# Designing a helical binder against a YhbY family protein

An arginine on a helix of the target, a YhbY family RNA-binding protein from Verrucomicrobiae, lay against both helices of the starting 85-residue minibinder. Around it, the site took in more of that helix and a neighbouring strand and loop. All structures and effects on binding described here came from computation, and none from experiment.

Target sequence: MNGAALGGTELRRLKSLGQHLRPVVFVGKEGLTDAVVATAVQALADHELIKVKLEAWKDRKKELAAQLSERTGSQVVQRVGHVVVLYRGNPDPAKRKLSRTQGGEGRADGAGELSGDRSG

Starting binder: SIRERIARELDEQISDDEEAEEVHYNDIQEARRDLRRLRRVIRATGSRAAAREFEENREILRSWQNYLRSVRRRLRILRRLRRAV

Predicted structure:
Amino acid sequence: MNGAALGGTELRRLKSLGQHLRPVVFVGKEGLTDAVVATAVQALADHELIKVKLEAWKDRKKELAAQLSERTGSQVVQRVGHVVVLYRGNPDPAKRKLSRTQGGEGRADGAGELSGDRSG
Amino acid sequence: SIRERIARELDEQISDDEEAEEVHYNDIQEARRDLRRLRRVIRATGSRAAAREFEENREILRSWQNYLRSVRRRLRILRRLRRAV
């Protein structure tokens, strides 16, 4: 059914990268408006992996994450608390930045900013 | 009231951290399972790709374990504060 399912390690890589992201899309009390969806779609096109902050702190977090995925054509990588990490790879596999199923290493500039210092 | 606002904020943070604990615990268990599988593949085939994948997962696992420890510590503190409100 789906031709580009993420493998366990690939999904874990996306989860790990997502932990270091800062939110770039914010969903307020008015919910998932068309403007918010358009912003998320553009951010996904720019970065493939983005973090969305949900400021609706009630029971709607799970519902909003599902609606975000559906309306943006993205996959929920992880939802914890008030943040949702979304992934949508470039439809052209050769242009994908974050998935390494092709053997080429993609690196997301800006969105995959590595602030972790290895010092080692 | 101020007390009610503080309680609500603490309840929200506690709920978020309880969810974080569960989600990250499960992720850690999956990573451990995959490390075991990758070790078998490496032993059977000598695959360089499997070895790179193993090392990547091991680094991720260490980071997640540290994060989970901090979440659990924060939960303990938050719950103690909540009882005082």

In the starting model, the binder's first helix set D16, E19, D27 and D34 against target K61, R79, K15 and R12, respectively. Its second helix laid I60 and W64 along the target helix. Each round altered the current lead, initially this starting design.

## The two binder helices

In round 1, binding under A20Q+N57Q+Y67S was predicted to be severely impaired. Binder N57 had hydrogen-bonded to target T9 and R12, and the longer glutamine kept only the bond to R12. Binder Q20 packed on target V80 and binder S67 bonded to target Q19, but binder D27 lost its bond to target Q78. The lost bonds may have outweighed the gains.

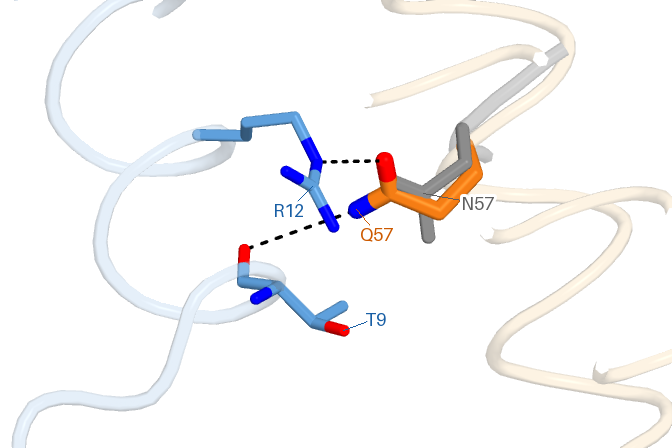
N57Q beside target T9 and R12, with the old side chain gray, the new one orange and target residues blue. Each close-up shows one of several predicted models, with close polar atoms joined by dashes; the text goes by what most predictions agree on, which may be fewer bonds.

Round 2's E19R+V23S+E56R probably left the binder holding far less tightly, and the model could not place it reliably. Binder E19 had paired with target R79 and bonded to the backbone of G81, while binder V23 had packed on target Q78 and V80. Binder E56 had paired with target R13 and R100. Putting arginines opposite arginines plausibly caused repulsion.

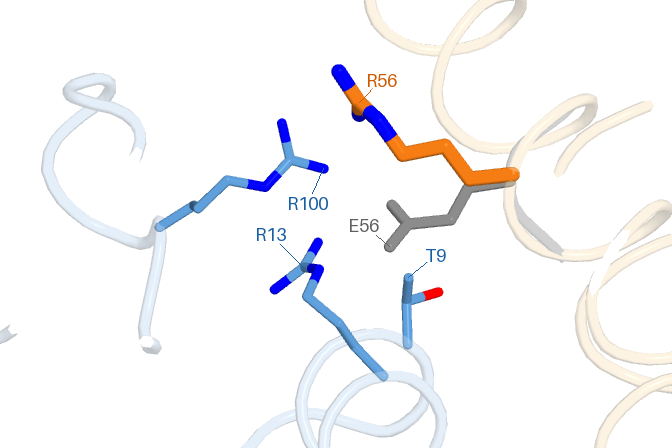
E56R laid onto the earlier pose, with target T9, R13 and R100.

With D16L+A20L+D34L in round 3, the binder was expected to bind less avidly. Binder L20 packed on target V80, but the other leucines could not replace the aspartates' salt bridges to target K61 and R12, or the hydrogen bond to H82. Binder E19 and D27 also lost links to target R79 and Q78. Extra hydrophobic surface seemed poor compensation.

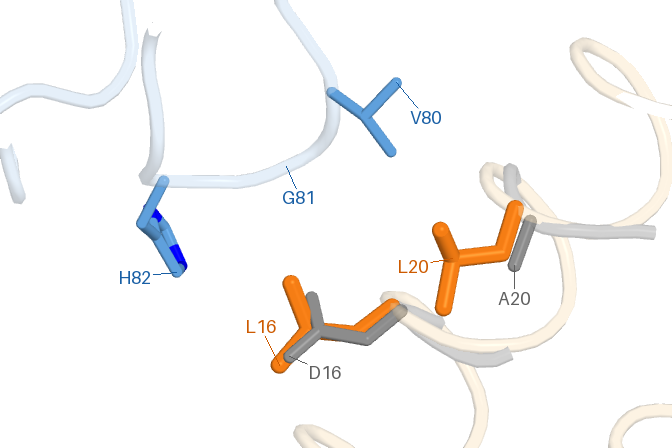
D16L and A20L near target V80, G81 and H82, with the old binder laid onto the new pose.

In round 4, the E12D+H24F variant's predicted affinity rose above that of the starting design, and it became the current lead. Binder D12 gave up the glutamate's contacts with target W57 and H82 and lay near K58. Binder F24 packed on target Q19, which the histidine had only grazed. The ring's fuller contact may have helped, though neither change was tested alone.

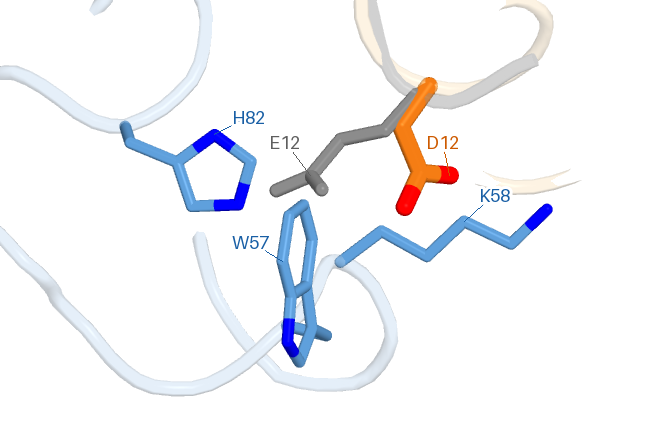
E12D with target W57, K58 and H82.

Round 5 brought F24H+E53D, predicted to bind more loosely than the current lead. Restoring histidine removed the packing on target Q19. The shorter binder D53 lost the glutamate's hydrogen bond and packing with target T9, pairing with R100 instead. Either loss could have contributed.

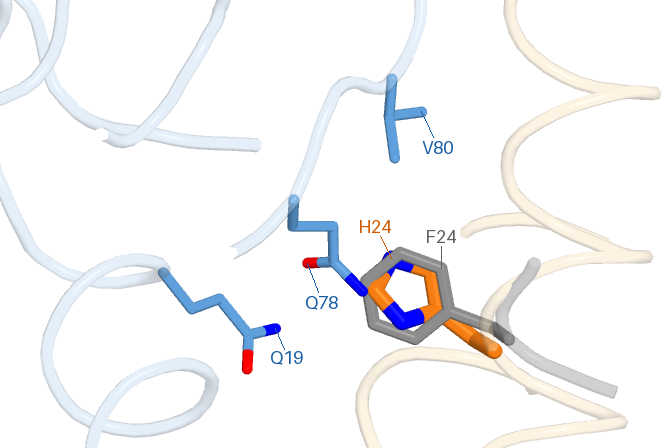
F24H with target Q19, Q78 and V80.

## The strand and loop around target G81

The E19Y+F24T+A31E changes of round 6 hurt predicted binding badly, and no dependable pose emerged. They removed the binder carboxylate facing target R79 and G81, the ring on target Q19, and the small alanine against target R12. Bulkier residues at binder positions 19 and 31 may have fitted poorly, but there were no contacts to inspect.

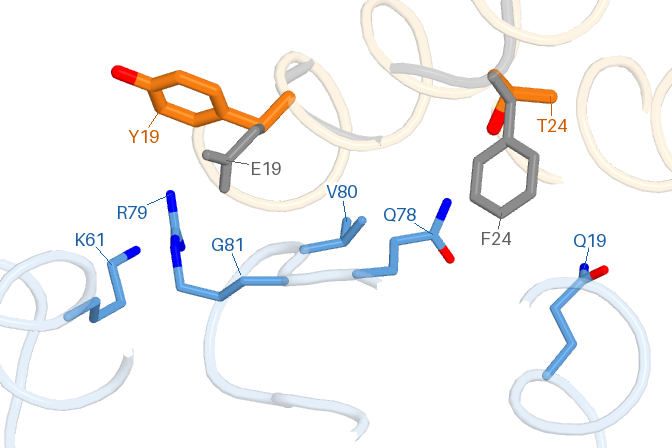
E19Y and F24T laid onto the earlier pose, with target Q19, K61 and Q78 to G81.

In round 7, computed binding under E19G+A31R+E53A was greatly impaired, again without a trustworthy pose. Glycine and alanine offered no side-chain bonds to target G81 and T9, and binder R31 brought positive charge toward target R12. Glycine also tends to destabilize helices, so several causes were possible.

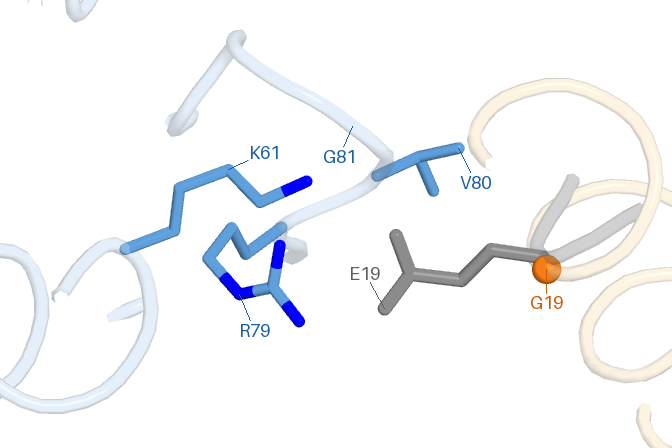
E19G laid onto the earlier pose, with target K61, R79, V80 and G81.

Round 8's F24L+E56R left the binder gripping less tightly in the prediction. Binder L24 made no persistent contact, and binder R56 lay against target R13, turning a salt bridge into a meeting of like charges. Along the first helix, binder D16 switched from target K61 to K58, and binder E19 from target R79 to K61. Repulsion and lost packing were both plausible causes.

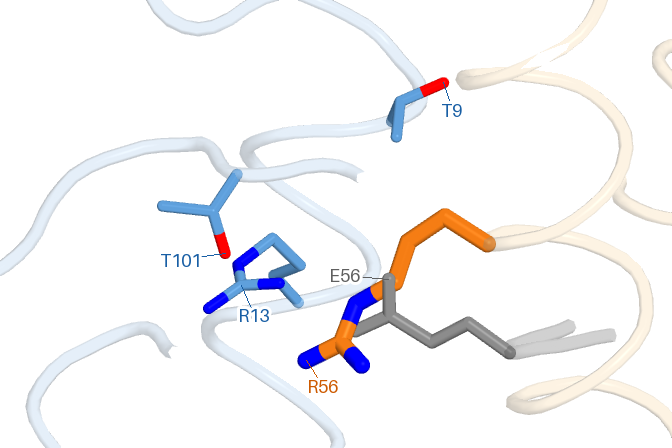
E56R with target T9, R13 and T101.

With E19K+E30K in round 9, the binder was predicted to bind far less avidly. Binder K19 put a positive charge near target R79 and lost the bond to the G81 backbone. Binder position 30 only brushed target R12 before and after, making position 19 the likelier source of the penalty.

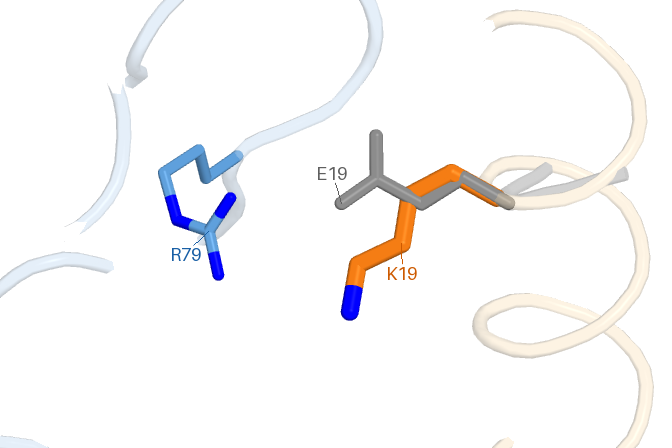
E19K near target R79, with the old binder laid onto the new pose.

In round 10, the E19M+V23D variant's modelled affinity sank far below the current lead's, and the binder shifted on the target. Binder M19 packed on target G81 and H82 without the backbone hydrogen bond. Binder D23 still touched target V80 but paired with K61, which binder D16 released. Neither new contact apparently made up for the original arrangement.

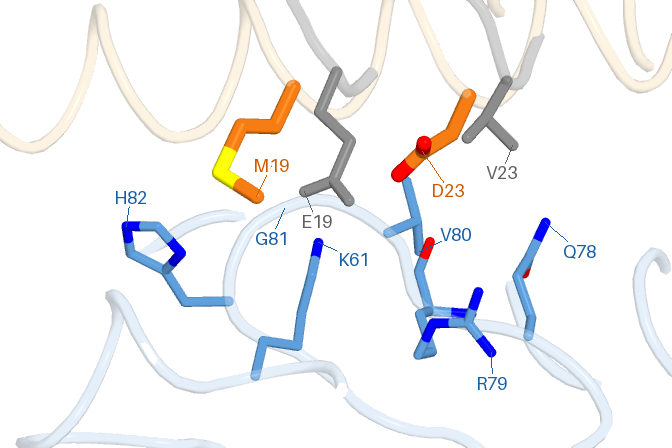
E19M and V23D with target K61 and Q78 to H82.

## The target helix from T9 to H20

Round 11 brought D34A+W64F+Y67F, predicted to bind more tightly, and this became the current lead. Binder F64 lost the tryptophan's hydrogen bond to target Q19 but packed on R12, K15 and S16. Binder F67 covered target S16, Q19 and H20, where tyrosine had scarcely reached Q19. Binder A34 surrendered the salt bridge to target R12. Rings can lie against the carbon portions of polar side chains, and this broader packing probably outweighed the lost bonds, although no change was isolated.

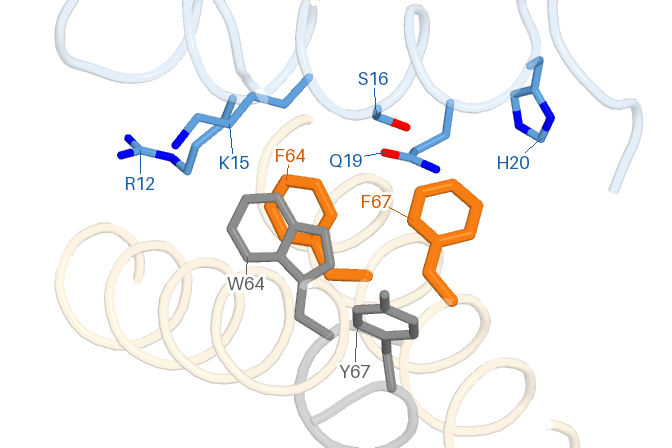
W64F and Y67F against target R12, K15, S16, Q19 and H20.

The D12G+E56D+N57H changes of round 12 hurt computed binding severely. Binder G12 lost the salt bridge that the aspartate made with target K58 in the current lead, and binder D56 lost hold of target T9 and R13. Binder H57 bonded to target R12 but only packed on T9, while binder F64 slipped off R12. As in round 1, replacing asparagine cost the bond to T9, suggesting that its length suited this spot.

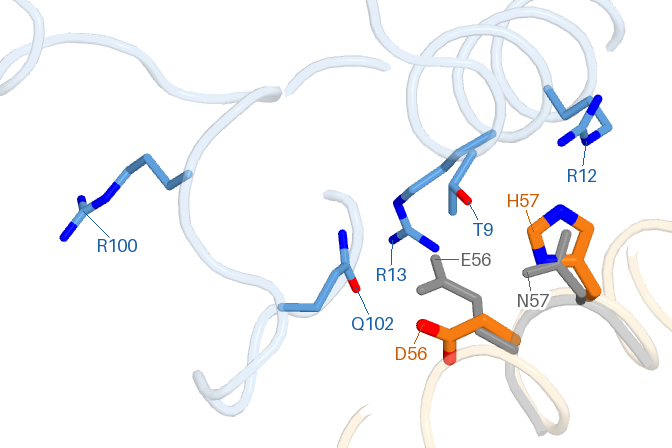
N57H and E56D with target T9, R12, R13, R100 and Q102.

In round 13, predicted binding under E56H+F64Y was preserved, and the current lead was kept. Binder H56 made no lasting contact. Binder Y64 retained the phenylalanine's packing and added a hydrogen bond to the target R12 backbone, and binder E30 paired with R12. Either the salt bridge to target R13 mattered little or these gains offset its loss.

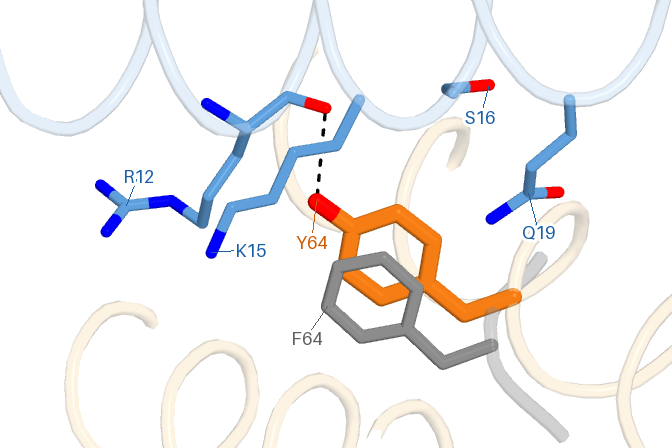
F64Y with target R12, K15, S16 and Q19.

Round 14's E53R+E56D+S63D left expected binding about as tight, and was not carried forward. Binder R53 packed on target T9 without the former hydrogen bond, binder D56 kept the salt bridge to target R13, and binder D63 bonded to target S16. Aspartate at position 56 was thus tolerated here, pointing toward the other changes in round 12.

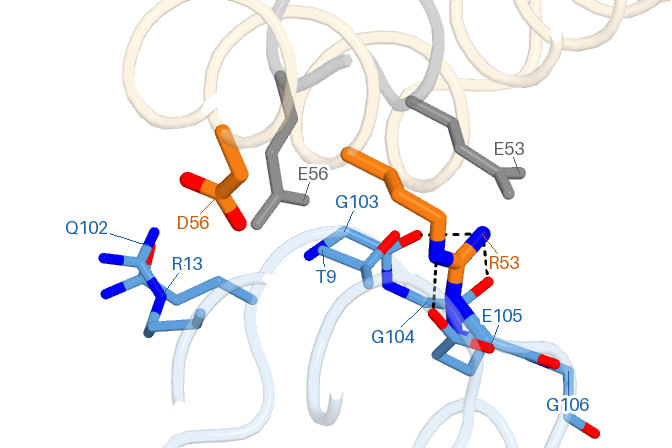
E53R and E56D with target T9, R13 and Q102 to G106.

## The flanks of the interface

With E19D+A20Y in round 15, the binder was predicted to bind much as before, so the current lead stood. Binder D19 lost the salt bridge to target R79 but kept the hydrogen bond to the G81 backbone, and packed on V80 and G81. Binder Y20 also packed on target V80, while binder F67 left target H20. The backbone bond appeared more important than the charge pair.

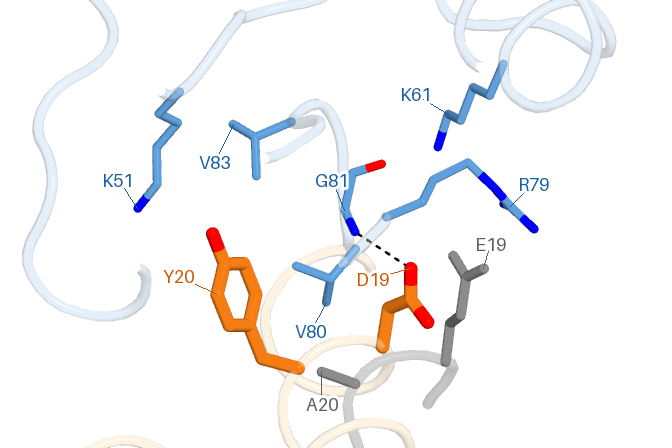
E19D and A20Y with target K51, K61, R79, V80, G81 and V83.

In round 16, the E19Q+R37K+E56D variant's computed affinity stayed level with the current lead, which remained in place. The binder's new glutamine, though uncharged, still bonded to the target G81 backbone, supporting that inference. Binder K37 no longer sat near the like-charged target R12, with no evident benefit, and binder D56 still paired with target R13.

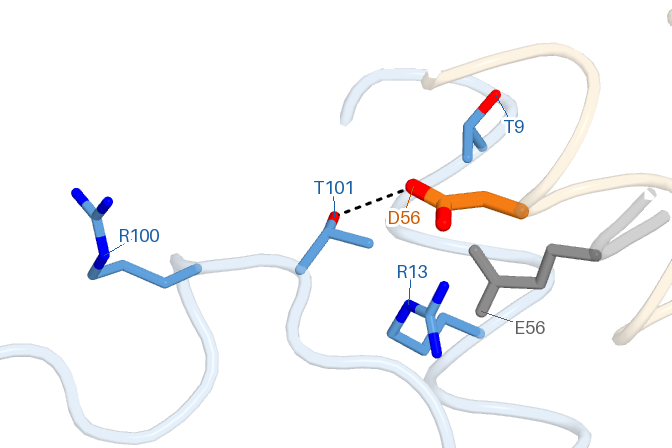
E56D with target T9, R13, R100 and T101.

Round 17 brought E30K+F67W, predicted to bind more loosely. Binder W67 packed only on target Q19, giving up the phenylalanine's contacts with S16 and H20, so the larger ring seemed to fit less well. Binder K30 hardly touched target R12, though its reversed charge may also have counted near this basic helix.

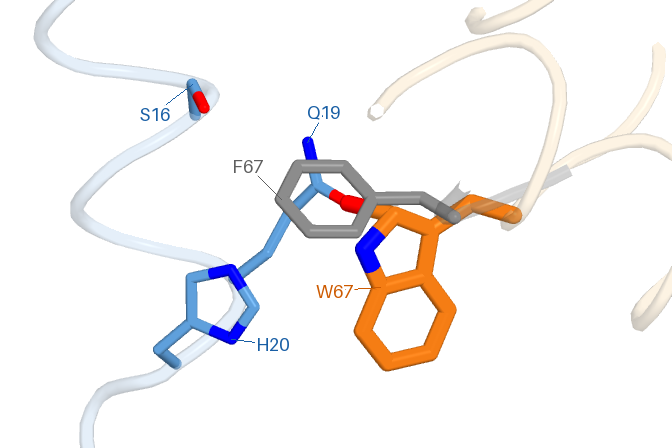
F67W with target S16, Q19 and H20.

The F24V+E56A+I60L changes of round 18 were neutral for predicted binding and were not retained. Binder L60 packed on target R12 and R13 as isoleucine had, while binder V24 and A56 largely withdrew from the target. Binder F64 gained packing on target Q19, perhaps covering for the missing ring at position 24. Binder E19 lost its salt bridge to target R79 and packed on V80.

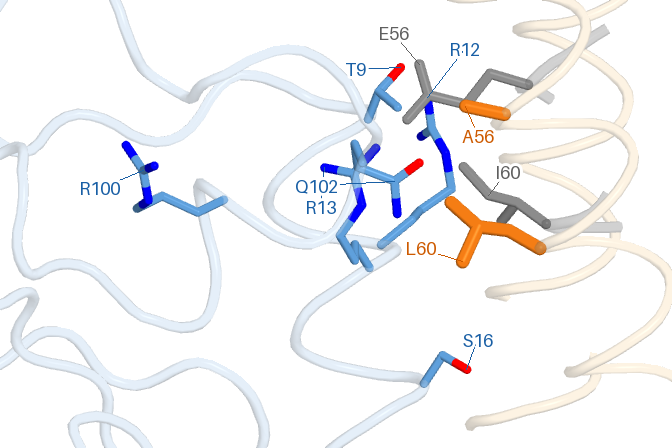
I60L and E56A with target T9, R12, R13, S16, R100 and Q102.

In round 19, modelled binding under R37Q+E56Y was preserved, leaving the current lead unchanged. Binder Q37 moved clear of target R12. Binder Y56 traded the salt bridge to target R13 for a hydrogen bond and packed on T9, R13 and R100. Binder E30 and E53 gained salt bridges to target R12 and R100, respectively. The contacts did not explain why these additions brought no gain.

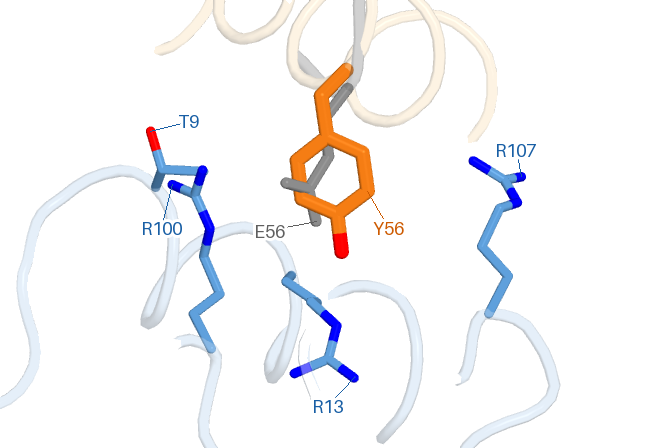
E56Y with target T9, R13, R100 and R107.

## What the target wants from a binder

The best design came from round 11 and carried E12D+H24F+D34A+W64F+Y67F. It had a confidently modelled interface and was predicted to bind far better than the starting design.

Final binder: SIRERIARELDDQISDDEEAEEVFYNDIQEARRALRRLRRVIRATGSRAAAREFEENREILRSFQNFLRSVRRRLRILRRLRRAV

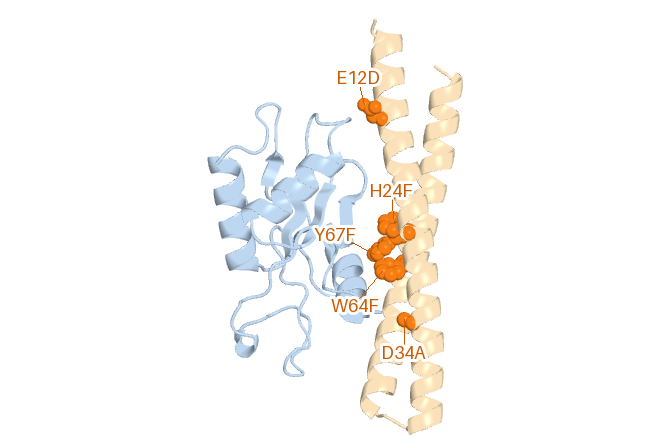
The final complex, with the target pale blue, the binder pale orange and side chains that differ from the start as orange spheres.

Because every round combined changes, single-position preferences remained inferences. Along the target helix, the predictions favored broad hydrophobic packing: isoleucine or leucine at binder position 60, phenylalanine or tyrosine at 64, and phenylalanine at 67. They also favored asparagine at 57, bonding to both target T9 and R12. Phenylalanine at binder position 24 accompanied a gain, although valine was tolerated in one combination.

At the strand and loop, the predictions favored a side chain at binder position 19 that could hydrogen-bond to the target G81 backbone, whether glutamate, aspartate or glutamine. Beside it, the best design kept V23 on target Q78 and V80, and aspartates at binder positions 12, 16 and 27 facing target K58, K61 and K15. The salt bridges to target R79 and R13, and that from binder position 34 to R12, appeared dispensable.

The predictions argued against positive charge at binder positions 19 and 56, opposite target arginines, and against glycine, methionine or tyrosine at 19. Variants that enlarged N57, put tryptophan at 67, or replaced D16 or V23 also fared worse.